Q: What is the target, and where does the binder sit?

A: It is a bacterial protein containing a DUF4242 domain. The site combines helical surface with neighbouring loops, and the binder is a 93-residue helical minibinder. All structures and outcomes here are model predictions, so experiments might show otherwise.

Q: The target sequence is: MPTFMIVRDIPGASAMTEEQASQTVAMSEGTLTAMRGEGKDIAQERSFVVGDNIFCVYNASSAELIHEHSKRTGIPLTSVREVAGEIQHDTSGY

The starting binder is: QSLEERIEEAKEKIQKKYQEFAKKNANKPASKKLKKKVKKAVRKALKEAGLPELKEEAEEKIEEASKKGKNGLFLFLYNLEVMQFLNQVAAAQ

Predicted structure:
Amino acid sequence: MPTFMIVRDIPGASAMTEEQASQTVAMSEGTLTAMRGEGKDIAQERSFVVGDNIFCVYNASSAELIHEHSKRTGIPLTSVREVAGEIQHDTSGY
Amino acid sequence: QSLEERIEEAKEKIQKKYQEFAKKNANKPASKKLKKKVKKAVRKALKEAGLPELKEEAEEKIEEASKKGKNGLFLFLYNLEVMQFLNQVAAAQ
Repeated sequence: MPTFMIVRDIPGASAMTEEQASQTVAMSEGTLTAMRGEGKDIAQERSFVVGDNIFCVYNASSAELIHEHSKRTGIPLTSVREVAGEIQHDTSGY
Repeated sequence: QSLEERIEEAKEKIQKKYQEFAKKNANKPASKKLKKKVKKAVRKALKEAGLPELKEEAEEKIEEASKKGKNGLFLFLYNLEVMQFLNQVAAAQ
């Protein structure tokens, strides 16, 4: 299944309280759950809040599902790019 | 036009206005003027979508969001809270 890197420009994102972040997560995951119930292959893998951005890694059968999620939630979508691969270091001796 | 179709139309209009406000105001200090413009835009979107009765509750969500953050975060939170409210209205059918 393809993996996508998503950038969301949200000025003030790093100032979100735990409650505000929890509300955002609930809205986002609730929508993803509904989309999966409709037979759509989409899931959040991991997200990072960095400065005024949220970087999200999603697994989805197409980029169109990423755009649908953004439309249904209203959560901003600045860019969607398919991940070409993952680079992993072996840090087992650390 | 079904309730669900009217809700989707209202959501689209409100999201478009949020994006416009975010482009113009994200890095500016919070202001009462921006809050008034947001309330006006949401009210207009609801009226045009045939949902004027939702005005008061949507404006309550906007007011609560304005207490929680700086200008850019206020814009994000108001849009999120209004979208959540409209989704709940549609789901209650």

How do they meet?

A: The binder's fourth helix lies across target Ile10, Met16, Gln20, Thr24, Met27 and the loop from Gly74 to Pro76. Its first helix hydrogen-bonds to the target backbone at Lys71 and Arg72.

Q: Binder Gly72 grazes target Pro11, while binder Phe76 rests against target Ile10, Thr24, Ile75 and Pro76. Would you expect Gly72→Asp with Phe76→Leu to destabilise the complex?

A: Yes, it is likely destabilised, and no reliable bound arrangement emerges. A charge near a nonpolar patch or the loss of the ring could be responsible. The starting binder remains the parent sequence, the best design so far.

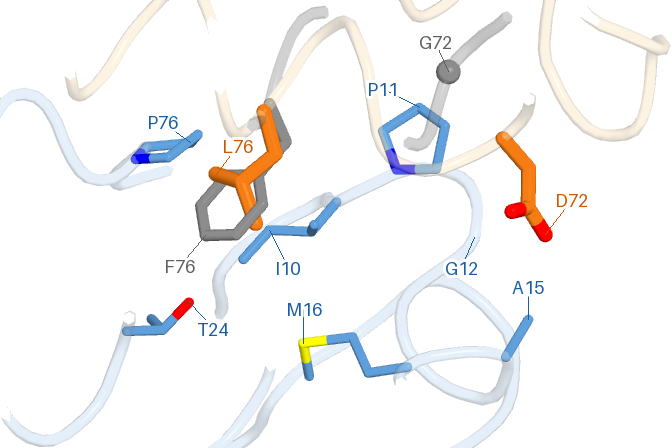
Gly72→Asp and Phe76→Leu near target Ile10, Pro11 and Pro76, with old side chains gray, new ones orange and target residues blue. Dashes in these pictures mark polar contacts in a single prediction; the text counts only contacts that most of the models share.

Q: Binder Ala26 touches target Pro11, and binder Lys68 hydrogen-bonds through its backbone to target Gln20. With Ala26→Leu and Lys68→Arg, would the binder be expected to hold on more firmly?

A: No, less firmly, by prediction. The placement becomes uncertain. Both side chains grow, so crowding is possible, but neither can be singled out.

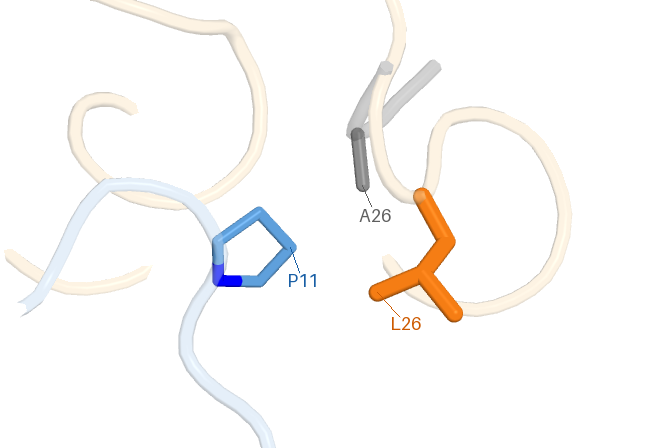
Ala26→Leu beside target Pro11.

Q: Binder Asn87 lies at the fringe of target Met27 and Arg72. Is Asn87→Gln worth synthesizing if my goal is tighter predicted binding?

A: Probably not; predicted binding looks unchanged. The longer amide settles against target Met27, apparently adding little, and the parent sequence stays.

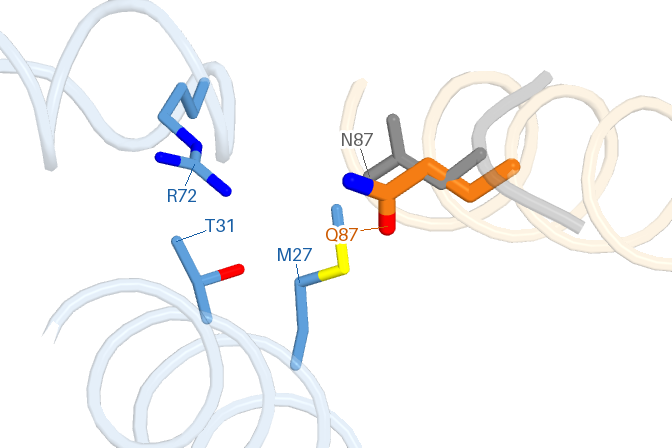
Asn87→Gln with target Met27, Thr31 and Arg72.

Q: Binder Lys11 hydrogen-bonds to the backbone of target Arg72, and binder Tyr18 leans on target Pro76. Gain, loss or no change from Lys11→Tyr with Tyr18→Phe?

A: A predicted loss, with no dependable docking. Tyrosine may be unable to reach the backbone as the flexible lysine does, though this pair cannot establish that.

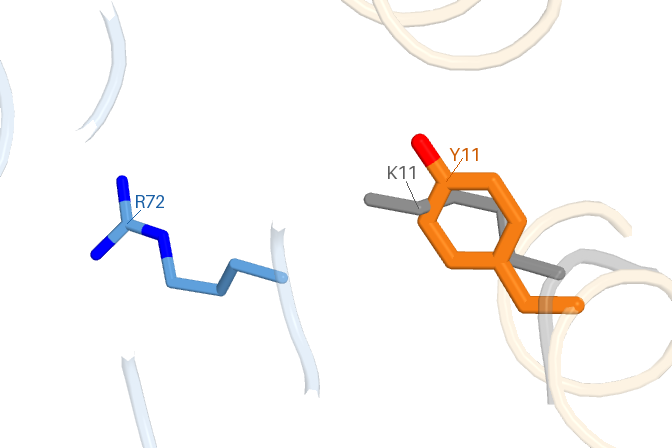
Lys11→Tyr beside target Arg72.

Q: Binder Leu80 nestles among target Thr24, Met27 and Ile75. Would Leu80→Tyr disrupt binding?

A: Yes, binding is predicted to suffer, and the binder finds no convincing position. A rigid ring with a polar tip probably fits this largely nonpolar spot less well than leucine.

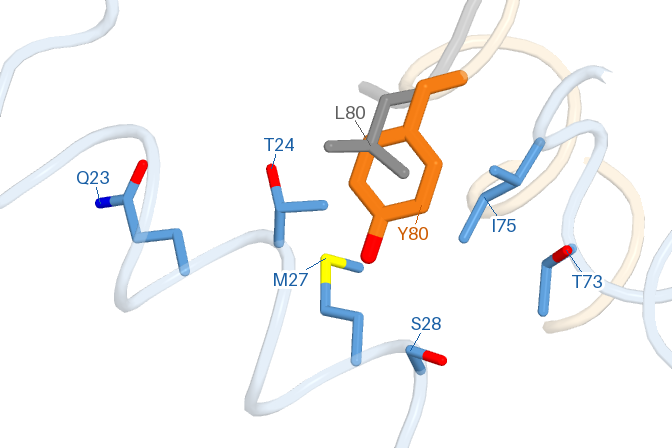
Leu80→Tyr among target Thr24, Met27 and Ile75.

Q: Binder Met83 lies against target Thr73. Would you expect Met83→Phe to destabilise the complex?

A: No, it is likely stabilised. The ring covers target Gly74 as well as Thr73. Binder Lys11 now presses against target Arg72, and binder Gln15 shifts its hydrogen bond from the backbone of target Lys71 to that of Gly74. Glycine leaves the backbone exposed, which may suit a flat ring. This variant becomes the parent sequence.

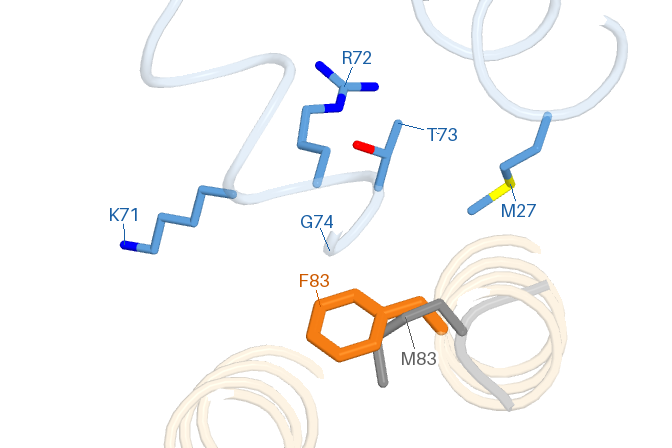
Met83→Phe beside target Thr73 and Gly74.

Q: Binder Leu80 now meets target Gln23, Thr24, Met27 and Ile75, and binder Phe83 covers target Thr73 and Gly74. Would Leu80→Met with Phe83→Leu give a firmer hold in the model?

A: No, a much weaker one is predicted, without a trustworthy bound structure. Both replacements are hydrophobic, suggesting that shape matters at one or both positions.

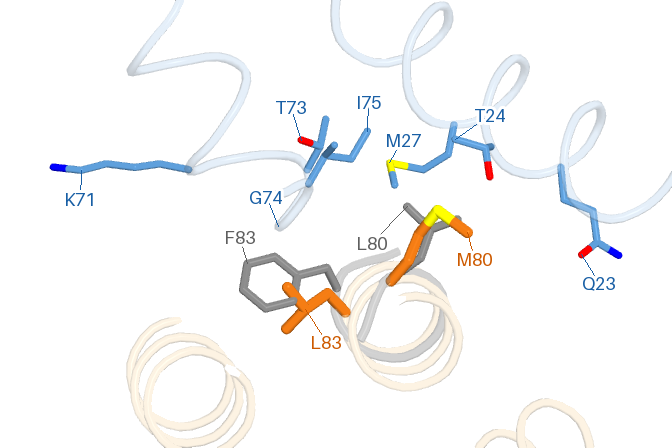
Leu80→Met and Phe83→Leu near target Thr24, Met27, Thr73 and Gly74.

Q: Binder Gly69, in a loop, just brushes target Gln20. Is Gly69→Ala worth making, judging by predicted affinity?

A: Yes, likely worth it. Alanine makes no lasting target contact. Binder Gln84 gains a hydrogen bond to target Gln23, while binder Phe76 and Leu80 lose touch with target Ile75. These shifts do not clearly explain the gain; alanine may stiffen the loop leading into the fourth helix. The mutation joins the parent sequence.

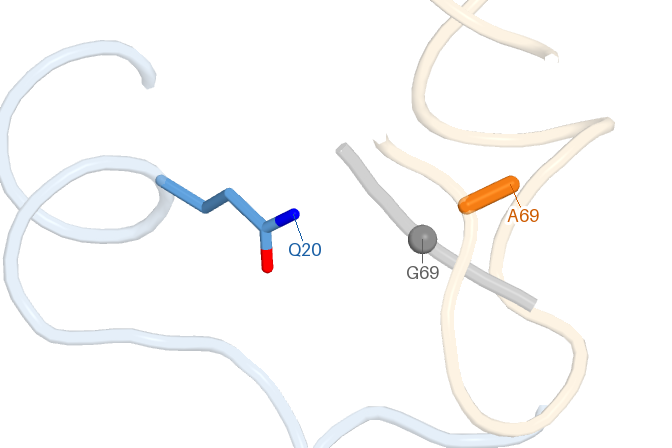
Gly69→Ala near target Gln20.

Q: Binder Ala26 now only skims target Pro11, and binder Gln84 hydrogen-bonds to target Gln23 and touches Met27. Gain, loss or no change from Ala26→Val with Gln84→Met?

A: No change is predicted. Valine has no stable contact, and methionine keeps target Met27 but gives up the hydrogen bond. That bond seems dispensable, unless the effects cancel. Neither mutation is kept.

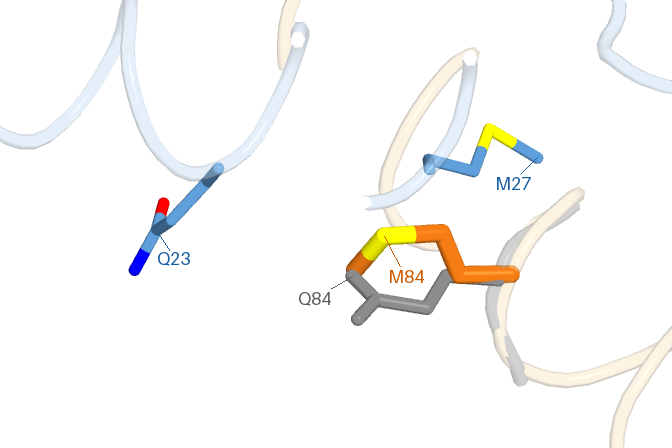
Gln84→Met with target Gln23 and Met27.

Q: Binder Leu73 sits against target Gly12 and Met16. Would Leu73→Ser disrupt binding?

A: Yes, predicted binding weakens. Serine only grazes target Pro11, Gly12 and Gln20. Binder Phe76 picks up target Met16, but a small polar side chain apparently cannot replace leucine's nonpolar cover.

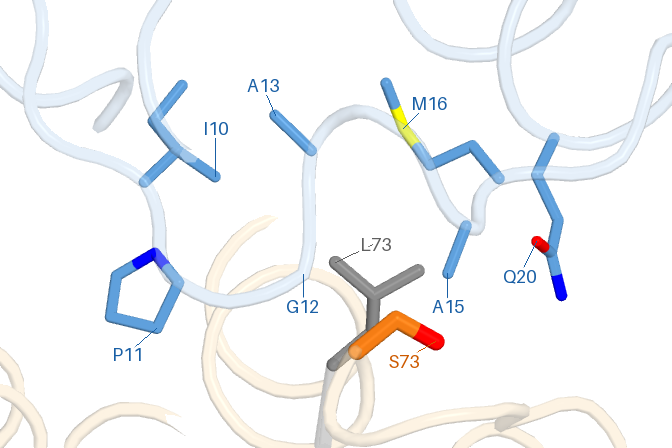
Leu73→Ser near target Pro11, Gly12, Met16 and Gln20.

Q: Binder Ala10, in the first helix, has no consistent target contact. Would you expect Ala10→Glu to destabilise the complex?

A: Yes, it is likely destabilised severely, and the docking becomes unreliable. Target contacts offer no explanation. The larger, charged side chain may disturb the binder's own helix packing.

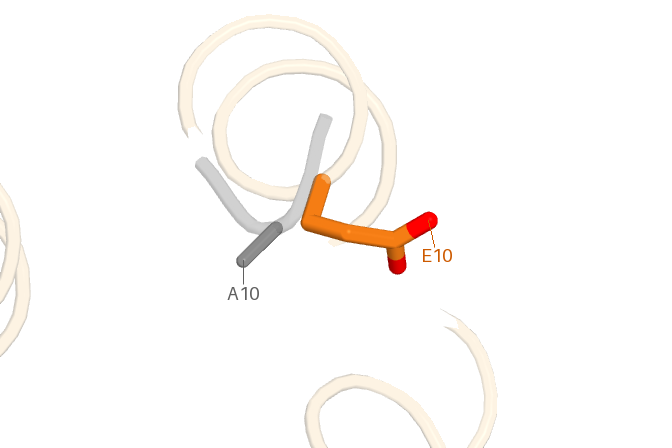
Ala10→Glu, with no target residue close enough to be drawn.

Q: Binder Tyr18 leans on target Pro76. With Tyr18→Phe alone, would the binder be expected to hold on more firmly?

A: No, about as firmly as before, by prediction, so tyrosine stays. Phenylalanine keeps the proline contact, suggesting the hydroxyl is unnecessary. This also casts suspicion on Lys11→Tyr in the earlier pair, although the parent sequence has since changed.

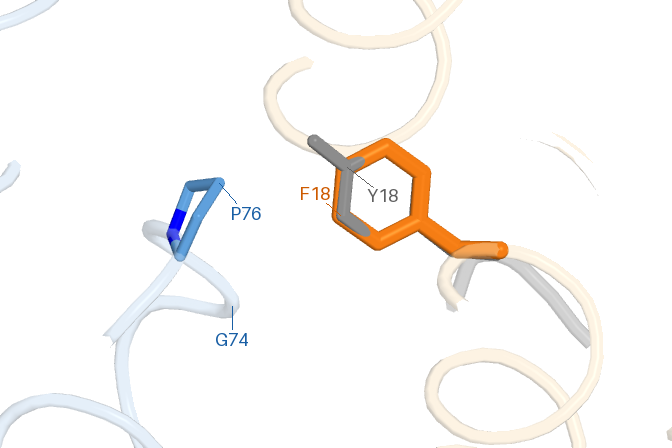
Tyr18→Phe beside target Gly74 and Pro76.

Q: Binder Phe76 contacts target Ile10, Thr24 and Pro76, and binder Leu80 contacts target Gln23, Thr24 and Met27. Is Phe76→Trp with Leu80→Tyr worth synthesizing?

A: No, it is predicted to bind far worse. Tryptophan keeps the same partners, but tyrosine retains only target Met27. Binder Gln15 moves from target Gly74 to Ser70, binder Tyr18 bonds to the backbone of target Asp9, and binder Lys68 loses its bond to target Gln20. The extra bulk seems to shift the interface. Leu80→Tyr is already unfavorable alone, so tryptophan's share is unknown.

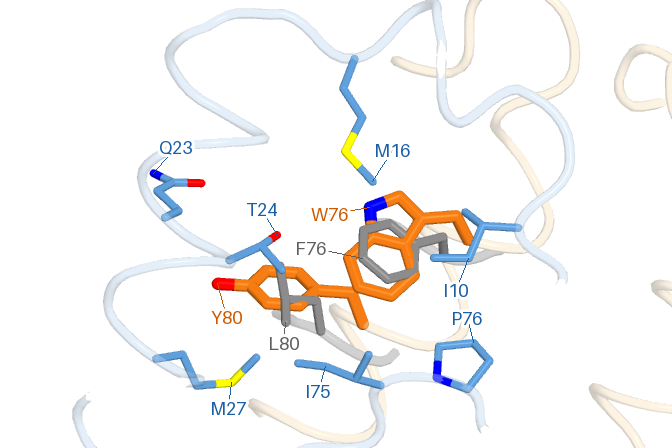
Phe76→Trp and Leu80→Tyr near target Ile10, Thr24, Met27 and Pro76.

Q: Binder Asn27, in a loop, lightly touches target Pro11 and Asp52. Gain, loss or no change from Asn27→Met?

A: No change in predicted binding. Methionine rests on target Pro11 and binder Leu80 regains target Ile75, but a flexible side chain at the rim may bury too little to matter. Asparagine stays.

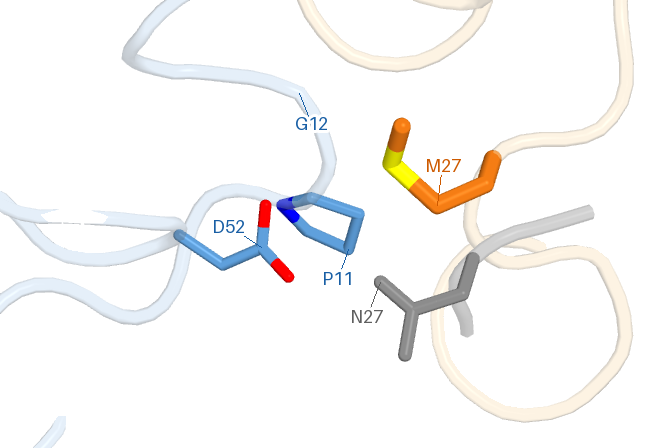
Asn27→Met near target Pro11, Gly12 and Asp52.

Q: Binder Leu77 lies against target Gln20, and binder Glu81 hydrogen-bonds to target Gln23. Would Leu77→Met with Glu81→Ser disrupt binding?

A: No, it greatly enhances predicted binding. Methionine spans target Gln20 and Gln23, and serine keeps the hydrogen bond. Binder Lys68 forms a salt bridge with target Glu19, binder Phe76 reaches target Met16, and binder Leu80 regains target Ile75. Methionine's reach, or the removal of a negative charge near target Glu19, may let the helix seat more closely. Credit cannot be divided, and both mutations enter the parent sequence.

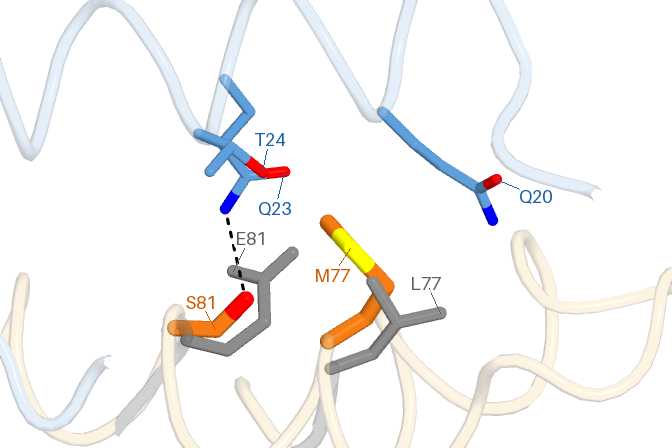
Leu77→Met and Glu81→Ser with target Gln20, Gln23 and Thr24.

Q: Binder Leu80 again contacts target Gln23, Thr24, Met27 and Ile75. Would you expect Leu80→Val to destabilise the complex?

A: Yes, it is likely destabilised. Valine reaches only target Met27. It is shorter and less suited to helices. With tyrosine also unfavorable, this spot seems to need leucine's size and shape.

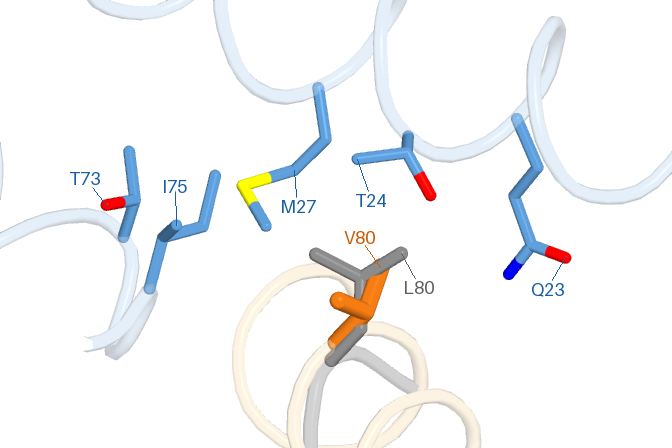
Leu80→Val among target Gln23, Thr24, Met27 and Ile75.

Q: Binder Ala22 makes a glancing contact with target Pro11. Would Ala22→Ile give a firmer hold in the model?

A: No, a far weaker one is predicted. Isoleucine does press on target Pro11, but binder Phe76 loses target Met16. The branched side chain may act as a wedge or disturb the binder's fold.

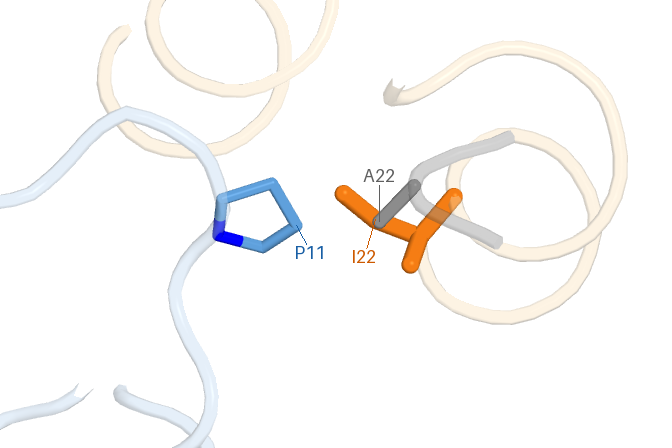
Ala22→Ile beside target Pro11.

Q: Binder Phe76 now meets target Ile10, Met16, Thr24, Ile75 and Pro76. Is Phe76→Leu alone worth making?

A: No, it is expected to bind much worse. Leucine keeps only target Ile10. Binder Gln15 and Ala26 lose their packing against target Gly74 and Pro11 respectively, and binder Lys68 loses its salt bridge. New contacts from binder Tyr18 to target Asp9 and binder Leu75 to target Pro11 do not compensate. The broad ring appears to anchor the interface.

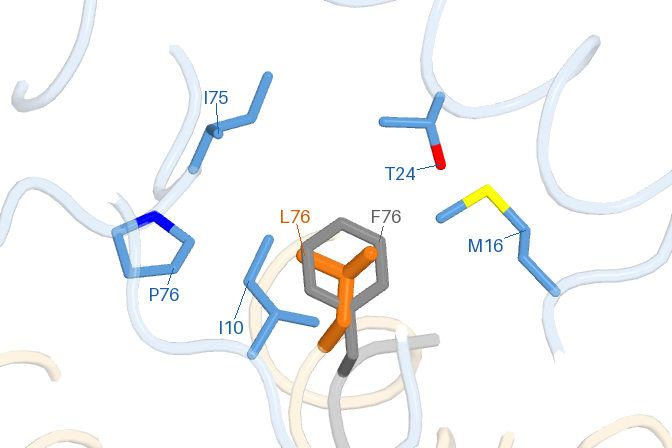
Phe76→Leu among target Ile10, Met16, Thr24, Ile75 and Pro76.

Q: Binder Glu12 forms a salt bridge with target Lys71. Gain, loss or no change from Glu12→Leu?

A: A predicted loss. Leucine finds no steady partner, and binder Phe76 slips off target Met16. The charge pairing probably helps hold this edge in place.

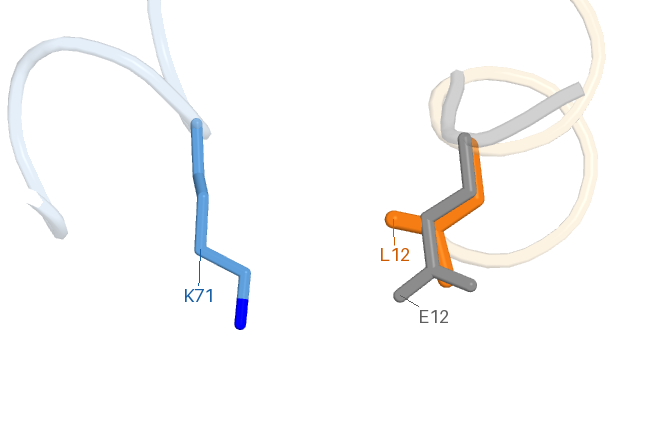
Glu12→Leu near target Lys71.

Q: Which design is best overall?

A: The parent sequence carrying Gly69→Ala, Leu77→Met, Glu81→Ser and Met83→Phe. It is predicted to bind far better than the start, with a confidently modelled interface.

Its sequence is: QSLEERIEEAKEKIQKKYQEFAKKNANKPASKKLKKKVKKAVRKALKEAGLPELKEEAEEKIEEASKKAKNGLFLFMYNLSVFQFLNQVAAAQ

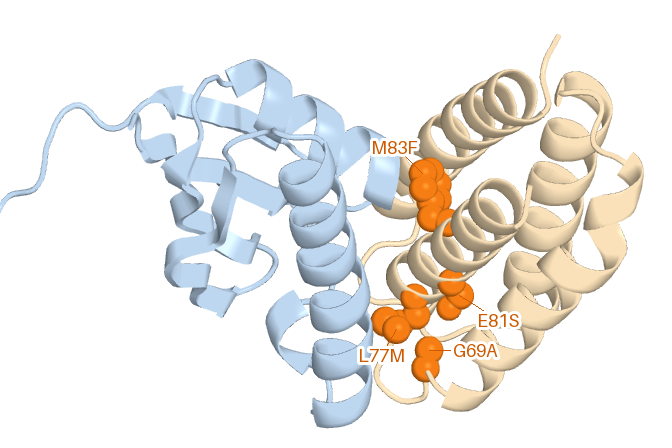
The final complex, with the target pale blue, the binder pale orange and side chains that differ from the start as orange spheres.

Q: What does this target want from a binder?

A: The predictions favor a helix with closely fitted hydrophobic side chains. Binder Phe76 covers the patch around target Ile10, Met16 and Pro76, and binder Leu80 fits among target Thr24, Met27 and Ile75. Binder Leu73 supplies nonpolar bulk against target Met16, and binder Phe83 lays a ring over target Thr73 and Gly74.

Around that core, they favor binder Met77 and Ser81 together beside target Gln20 and Gln23, alanine in the binder's loop at 69, and an acid at binder position 12 facing target Lys71. In the model, binder Lys68 also pairs with target Glu19, while binder Lys11, Gln15 and Asn79 hydrogen-bond to the target backbone at Arg72 and Gly74.

They disfavor shrinking binder positions 73, 76 or 80, putting tyrosine at 80, and replacing the small Ala10 with glutamate or Ala22 with isoleucine. Extra rim contacts from binder positions 27 or 87 bring no predicted benefit.